Designing a nanobody against the flagellar chaperone FliS

The helical surface of FliS posed a problem of mixed chemistry: leucine, methionine and aromatic side chains lay among asparagines, glutamates and a histidine. A binder had to cover the greasy parts without stranding polar groups away from water. The target was this flagellar secretion chaperone from Gammaproteobacteria, and the binder was a 118-residue nanobody.

Target sequence: MLDFAQGYQAYQHTSVNVKASGADIHSLVLMLFEGFLDELARVEGHIQAKRFDKKAAGVEKLLKILGGLDASLDQEKGGEVALNMHNLYQHCGHSILRASMKNNIAELEHVREVMTNLQEGWQGLLNKA

Starting nanobody: EVQLVESGGGLVQAGGSLRLSCAASGSILLHINQRWYRQAPGKQRELVASIFILESAKYVDSVKGRFTISRDNAENTLYLQMNSLKPEDTAVYYCWDLIFNGGIEAYWGQGTQVTVSS

Co-folded model of the target and the binder:
């Protein structure tokens, strides 16, 4: 298996490389959605099992992934949609922080629903390309 | 506070066409995902079509090539164009909308009846 950490680090430092290969940004964004949903499931498990040190590490990873998704929108184009997407990602981050502070996964249901829908929408764009 | 109102249903002969509308009112920042569902008598409600933020769309196999989901952002209205209608398309059609407006919430319309006669 290729080193996922190298791919993740490349995305975090990718503003120049992403612009050079536009088709690759859609695939990278889809990988971030997939990674987010995988990590969200792990954080839910950590909350339920009271593994609070692993929960804290997972929450940090979720927030970093949201930050990367947000930065990719700002790099492409501004406008009302990009601002509204930024606010949506911020809302999801706040919901994750509240779920972590309360040790209650109920608020994560909307986060999962949003991110699943975004993943499906991005997948649809790749399938048309 | 968001309301969804469907219209455009009615009685049509097999092979005919209808266009359903779902007008959204209220304060809406994003439509995260919008869908049409349908429910025939005695059956469970089923997904028909879905449209996402960037306007990619999905359809259940039984309607592919016959139905088209679309939206008009200026009119804040979701559409379902239904062509080549069959008696098995008879159902109450519902719009559904997952909305971001500072919070995240899903809304349902009240439904519109579509009846396809043979």

All structures and binding effects here were model predictions, and experiments might show otherwise. Numbering ran sequentially along each chain, without an antibody scheme. Every mutation was in the nanobody, and each mutant was compared with the parent sequence, meaning the best design up to that point.

1. Changing leucine 30 to phenylalanine in CDR1 was predicted to be tolerated, without benefit. The leucine had rested against target Asn84, Met85 and Leu88, and the ring traded Met85 for Asn87. As the pose shifted, binder Asn33 gained a hydrogen bond to target Asn117, while the binder backbone lost its bonds to target Asn84 and His91. Gains and losses apparently cancelled, and leucine stayed.

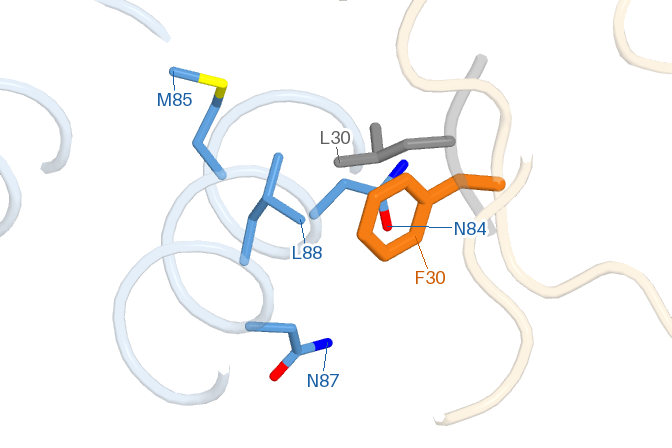
Leucine 30 to phenylalanine beside target Asn84, Met85, Asn87 and Leu88, with the old side chain gray, the new one orange and target residues blue. Throughout, dashed lines are the polar contacts of just the one model drawn; only those that persist from model to model count as bonds in the text.

2. Mutating isoleucine 53 to arginine in CDR2 was predicted to weaken binding severely. The isoleucine had lain against target Met85, whereas the mutant could not be placed reliably. A long, charged side chain was probably hard to accommodate in these nonpolar surroundings.

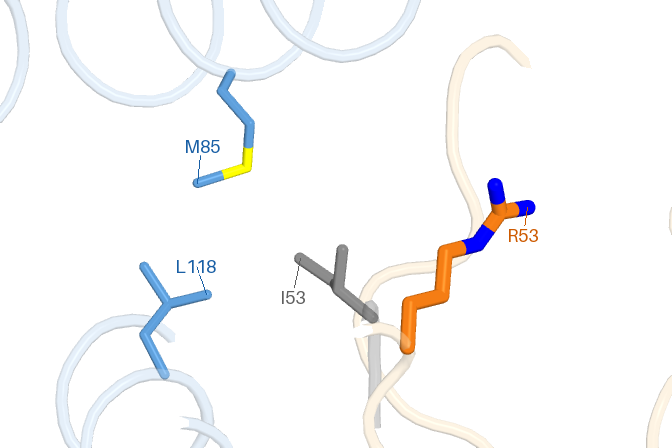
Isoleucine 53 to arginine, overlaid on the parent pose near target Met85 and Leu118.

3. With leucine 98 changed to proline in CDR3, the nanobody was far less likely to bind, by the model. Leucine had leaned on target Glu113, but the mutant had no dependable pose. Proline restricts the backbone and removes its amide hydrogen, which may have distorted the base of the loop.

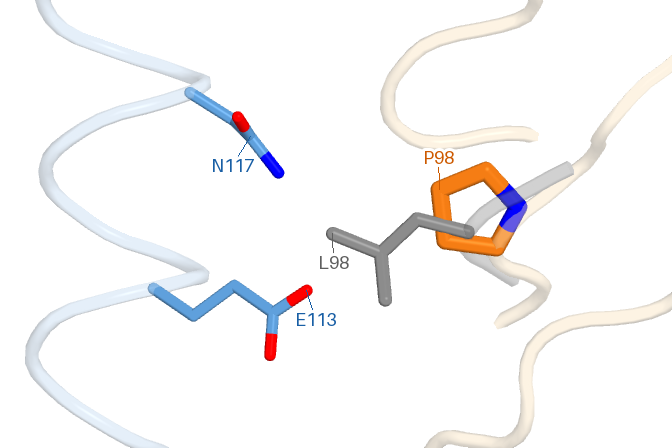
Leucine 98 to proline near target Glu113 and Asn117.

4. The CDR2 mutation of leucine 54 to tryptophan was predicted to strengthen binding. Leucine had reached target Trp122 and Leu125. The indole kept Trp122, gave up Leu125 and extended to Phe33, Met85, Leu118 and Gly121 of the target, suggesting that it filled a hydrophobic pocket that leucine had left partly empty. This mutant became the parent sequence.

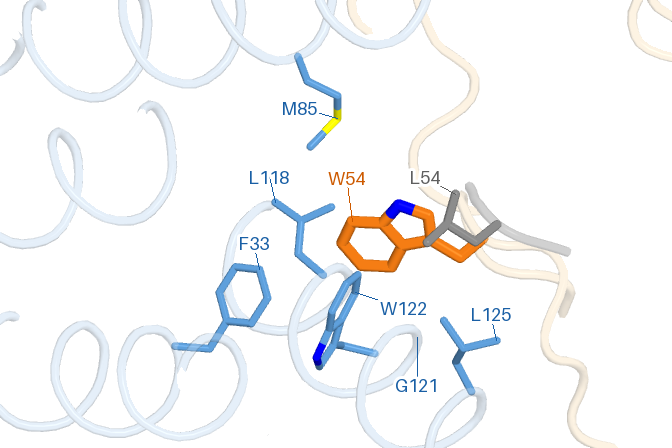
Leucine 54 to tryptophan among target Phe33, Met85, Leu118, Gly121, Trp122 and Leu125.

5. Three CDR2 mutations together, phenylalanine 52 to tryptophan, isoleucine 53 to leucine and serine 56 to asparagine, gave a better predicted binder. Trp52 still covered target Glu120 and Gly121 and now hydrogen-bonded to the side chain and backbone of Asn117. Leu53 sat against target Met85, which isoleucine had only grazed in this parent. Asn56 preserved serine's hydrogen bond to the target Gly121 backbone while its packing moved from Gly124 to Leu125. No single mutation could take the credit, and all three were carried forward.

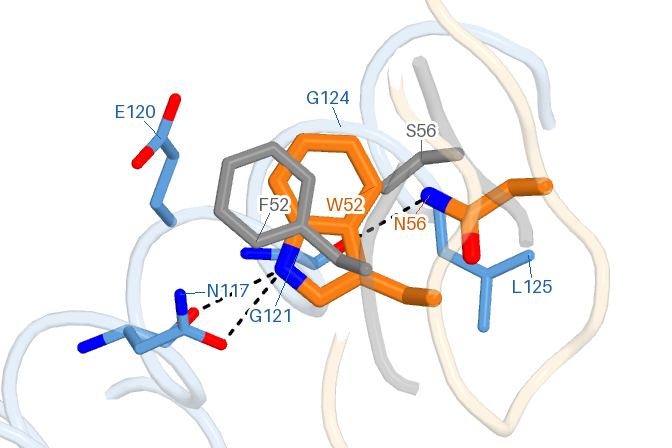
Phenylalanine 52 to tryptophan and serine 56 to asparagine, with target Asn117, Glu120, Gly121, Gly124 and Leu125.

6. Combining asparagine 56 to leucine and lysine 58 to tyrosine in CDR2 with glycine 103 to histidine in CDR3 was predicted to be highly damaging. Leu56 touched target Gly124 and Leu125 but lacked the hydrogen bond to Gly121. Tyr58 and His103 found no lasting partners, where their predecessors had brushed target Glu120 and His91, respectively. Losing the hydrogen bond and the positive charge near Glu120 may have mattered, but the three effects could not be separated.

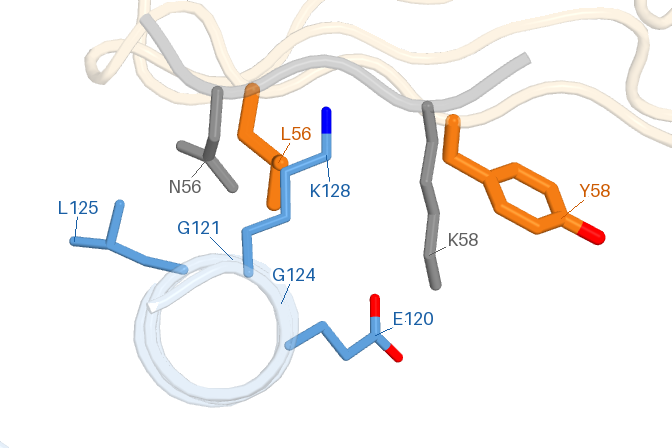
Asparagine 56 to leucine and lysine 58 to tyrosine, with target Glu120, Gly121, Gly124, Leu125 and Lys128.

7. Changing leucine 29 to glutamine in CDR1 left predicted binding essentially unchanged. Both residues hydrogen-bonded to target Asn84 through their backbone, which probably explained why the side chain mattered little. Binder Arg35 gained a salt bridge to target Glu120 without net benefit, and the mutation was not kept.

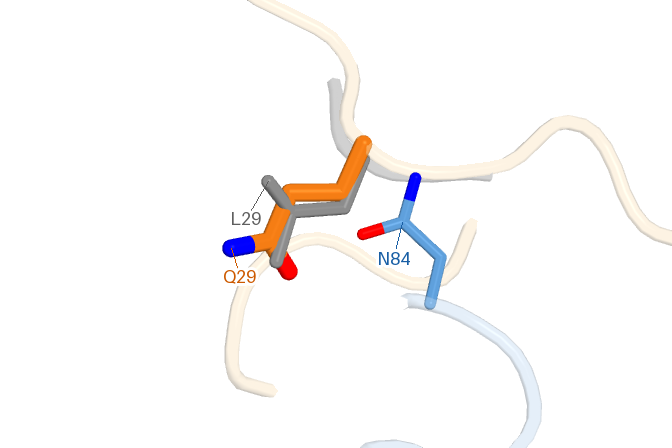
Leucine 29 to glutamine beside target Asn84.

8. The CDR3 mutation of phenylalanine 100 to glutamine was predicted to diminish binding sharply. The ring had lain across target Asn87, Leu88 and His91, and without it the model found no convincing arrangement. A flexible, polar amide presumably could not replace that broad nonpolar face.

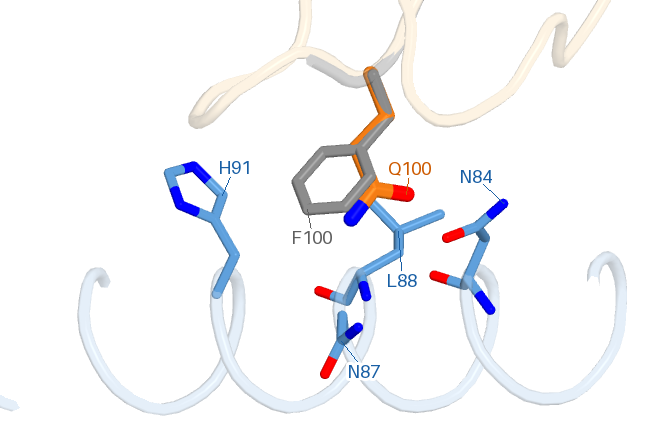
Phenylalanine 100 to glutamine, overlaid on the parent pose by target Asn84, Asn87, Leu88 and His91.

9. Mutating glutamate 55 to glycine in CDR2 was predicted to boost binding. Neither residue made a stable contact with the target, so contacts did not explain the gain. Glycine may have eased the loop conformation next to binder Trp54, or removing the charge may have helped. The mutation joined the parent sequence.

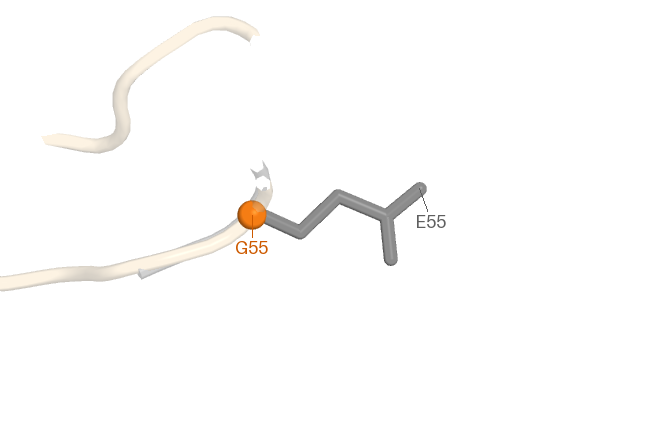
Glutamate 55 to glycine, with no target residue close enough to be drawn.

10. Returning tryptophan 52 to phenylalanine was predicted to be advantageous. The smaller ring stayed over target Glu120 and Gly121 but gave up the hydrogen bonds to Asn117. Binder Arg35 now bonded to that asparagine, and binder Leu29 and Leu30 regained packing against target Asn84 and Leu88, respectively. Phenylalanine may have let CDR1 seat better, and tryptophan was probably not the source of the gain in mutant 5. The reversion was kept.

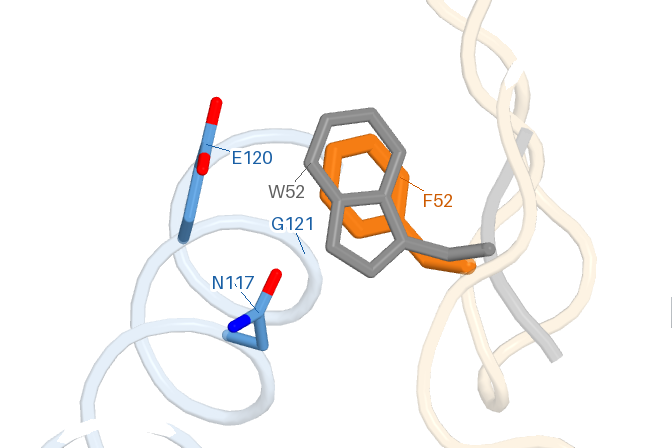
Tryptophan 52 to phenylalanine by target Asn117, Glu120 and Gly121.

11. Changing glycine 103 to glutamine in CDR3 was predicted to be neutral. Both residues only skimmed target His91, so there seemed to be room for a side chain but little to gain from one. Binder Ile32 and Asn73 lost contact with target Leu88 and Asp3, respectively, at no evident cost. Glycine stayed.

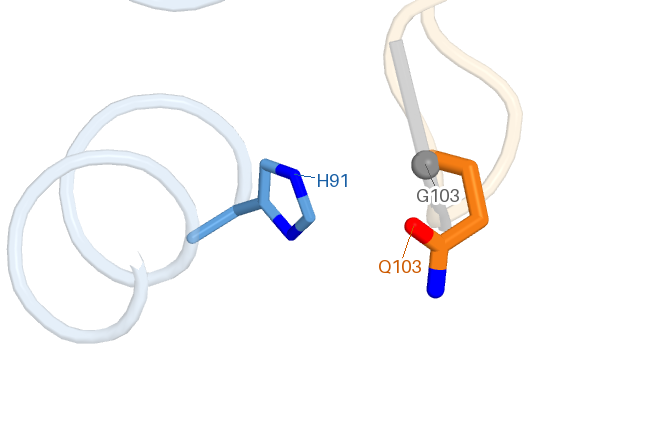
Glycine 103 to glutamine near target His91.

12. Mutating glycine 55 to leucine produced a much poorer predicted binder. Glycine had just brushed target Phe4, and the mutant had no reliable placement. Leucine may have crowded the target or strained the loop, although size alone was an incomplete explanation, since glutamate had fitted here earlier.

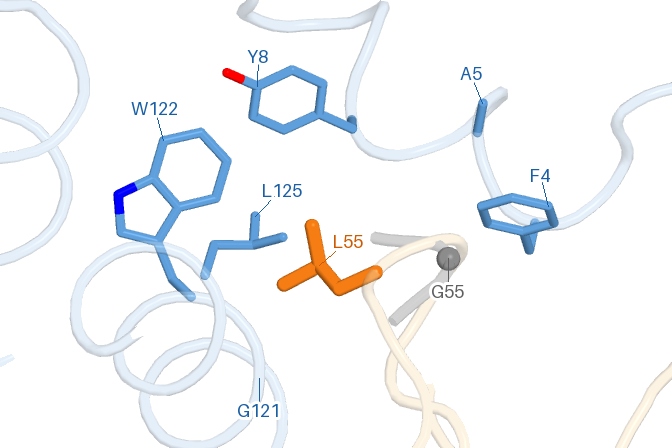
Glycine 55 to leucine, overlaid on the parent pose near target Phe4, Tyr8, Trp122 and Leu125.

13. Changing phenylalanine 52 to leucine was predicted to weaken binding greatly. Leucine touched the same target residues, Glu120 and Gly121, but binder Ile32 and Leu53 lost target Leu118, and the bond from binder Arg35 to target Asn117 disappeared. New contacts from binder Ile32 to target Asn117 and binder Lys58 to target Glu120 did not compensate. A flat ring, whether phenyl or indole, probably suited the helix surface that Gly121 left exposed.

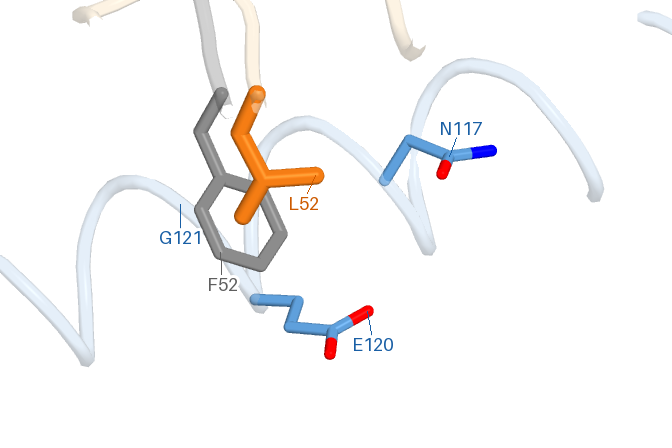
Phenylalanine 52 to leucine by target Asn117, Glu120 and Gly121.

14. The mutation of glycine 55 to valine made binding far less likely, by the model. In place of glycine's light touch on target Phe4, there was no trustworthy pose. Valine, like leucine, is branched and nonpolar, and may have fitted this loop poorly where a flexible glutamate could turn toward solvent.

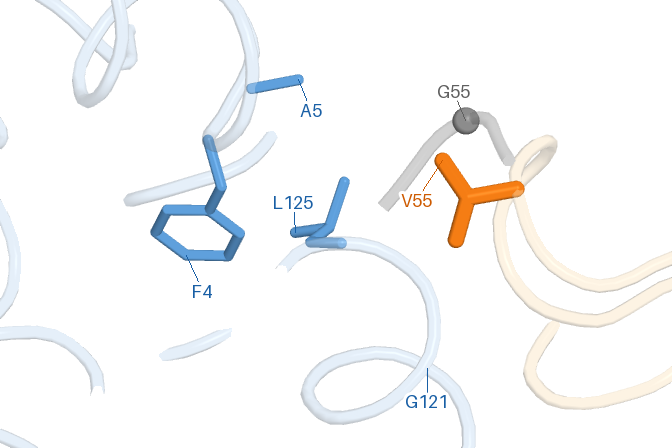
Glycine 55 to valine near target Phe4, Ala5, Gly121 and Leu125.

15. Enlarging leucine 53 to tryptophan was predicted to be severely damaging. Leucine had nestled against target Met85 and Leu118, whereas the mutant did not settle on the target. The indole was probably too large for the space beside binder Trp54.

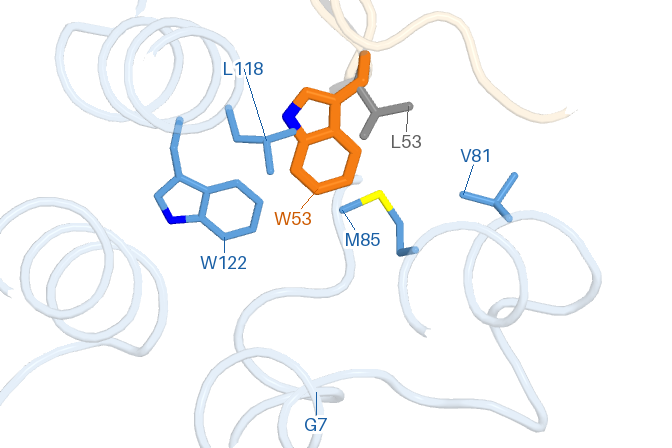
Leucine 53 to tryptophan among target Gly7, Val81, Met85, Leu118 and Trp122.

16. Mutating leucine 53 to phenylalanine made no appreciable difference to predicted binding. The ring kept target Met85 and Leu118 and reached Gly7, while binder Ile32 lost target Leu88. The site thus seemed to accept nonpolar side chains up to about this size. Leucine was retained.

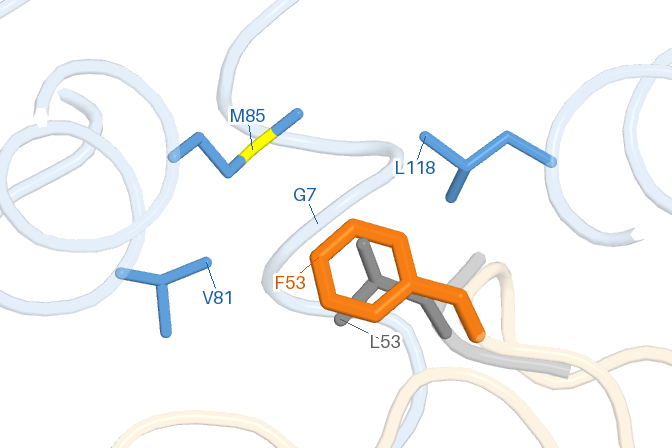
Leucine 53 to phenylalanine among target Gly7, Val81, Met85 and Leu118.

17. The CDR3 mutation of alanine 106 to proline was predicted to be tolerated, with no gain. Alanine had grazed target Glu113, and proline grazed both His110 and Glu113, while binder Asn73 lost target Asp3. This peripheral position apparently accepted a constrained backbone, but alanine stayed.

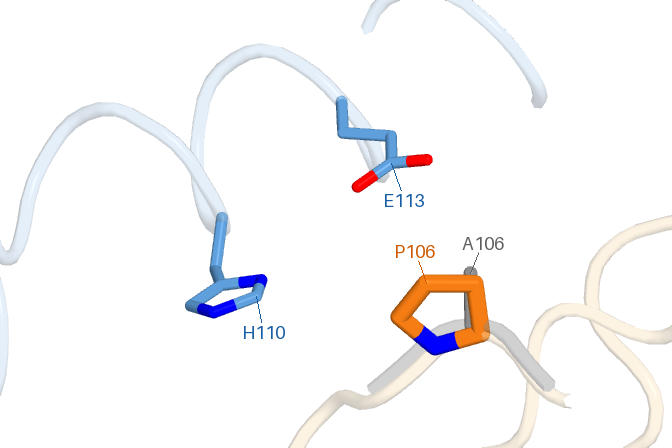
Alanine 106 to proline near target His110 and Glu113.

18. Changing phenylalanine 100 to valine was predicted to diminish binding drastically. With the ring gone from target Asn87, Leu88 and His91, no credible pose remained. Taken with the glutamine mutant, this suggested that hydrophobicity alone was insufficient and that the ring's reach and shape mattered.

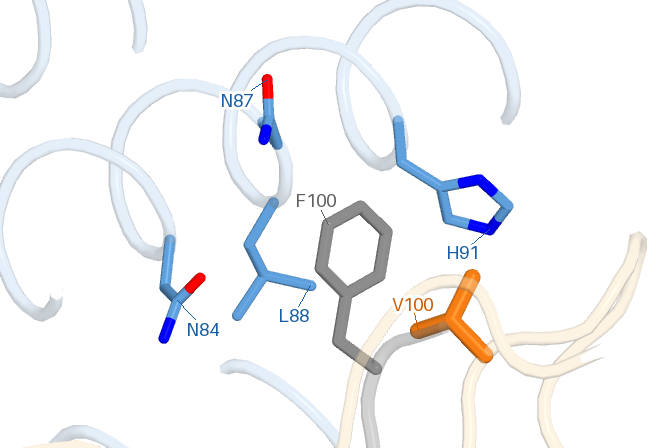
Phenylalanine 100 to valine, overlaid on the parent pose by target Asn84, Asn87, Leu88 and His91.

The best design was mutant 10, a far better predicted binder than the starting nanobody, with a confidently modelled interface. Its net mutations all lay in CDR2: isoleucine 53 to leucine, leucine 54 to tryptophan, glutamate 55 to glycine and serine 56 to asparagine.

Final nanobody: EVQLVESGGGLVQAGGSLRLSCAASGSILLHINQRWYRQAPGKQRELVASIFLWGNAKYVDSVKGRFTISRDNAENTLYLQMNSLKPEDTAVYYCWDLIFNGGIEAYWGQGTQVTVSS

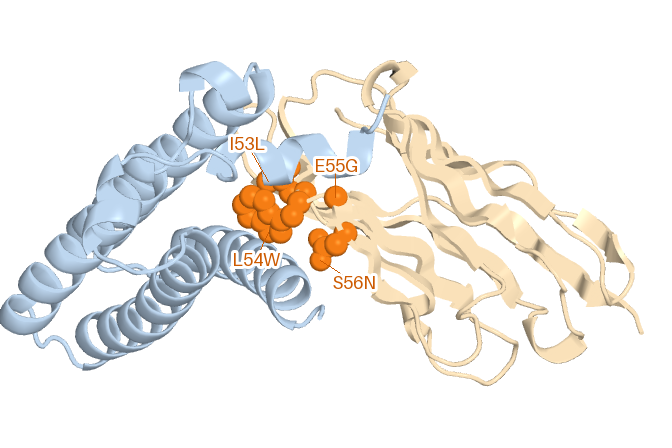
The final complex, with the target pale blue, the binder pale orange and side chains that differ from the start as orange spheres.

The predictions favored a binder built around a tryptophan at position 54, filling the target pocket lined by Tyr11, Phe33, Met85, Leu118 and Trp122 and hydrogen-bonding to the Leu118 backbone. They also favored phenylalanine at 52 over target Gly121, a medium-sized nonpolar residue at 53, glycine at 55, and phenylalanine at 100 against target Leu88 and His91. Binder Leu30, Ile32, Leu98 and Ile104 extended this nonpolar surface.

Around it, the preferred model paired binder Asn56 with the target Gly121 backbone, binder Lys58 with target Glu120, and binder Asn33 and Arg35 with target Asn117, though none of these was tested alone. Positions 29, 30, 103 and 106 allowed some variation. The predictions argued against arginine or tryptophan at 53, branched nonpolar residues at 55, proline at 98, and giving up the aromatic ring at either 52 or 100.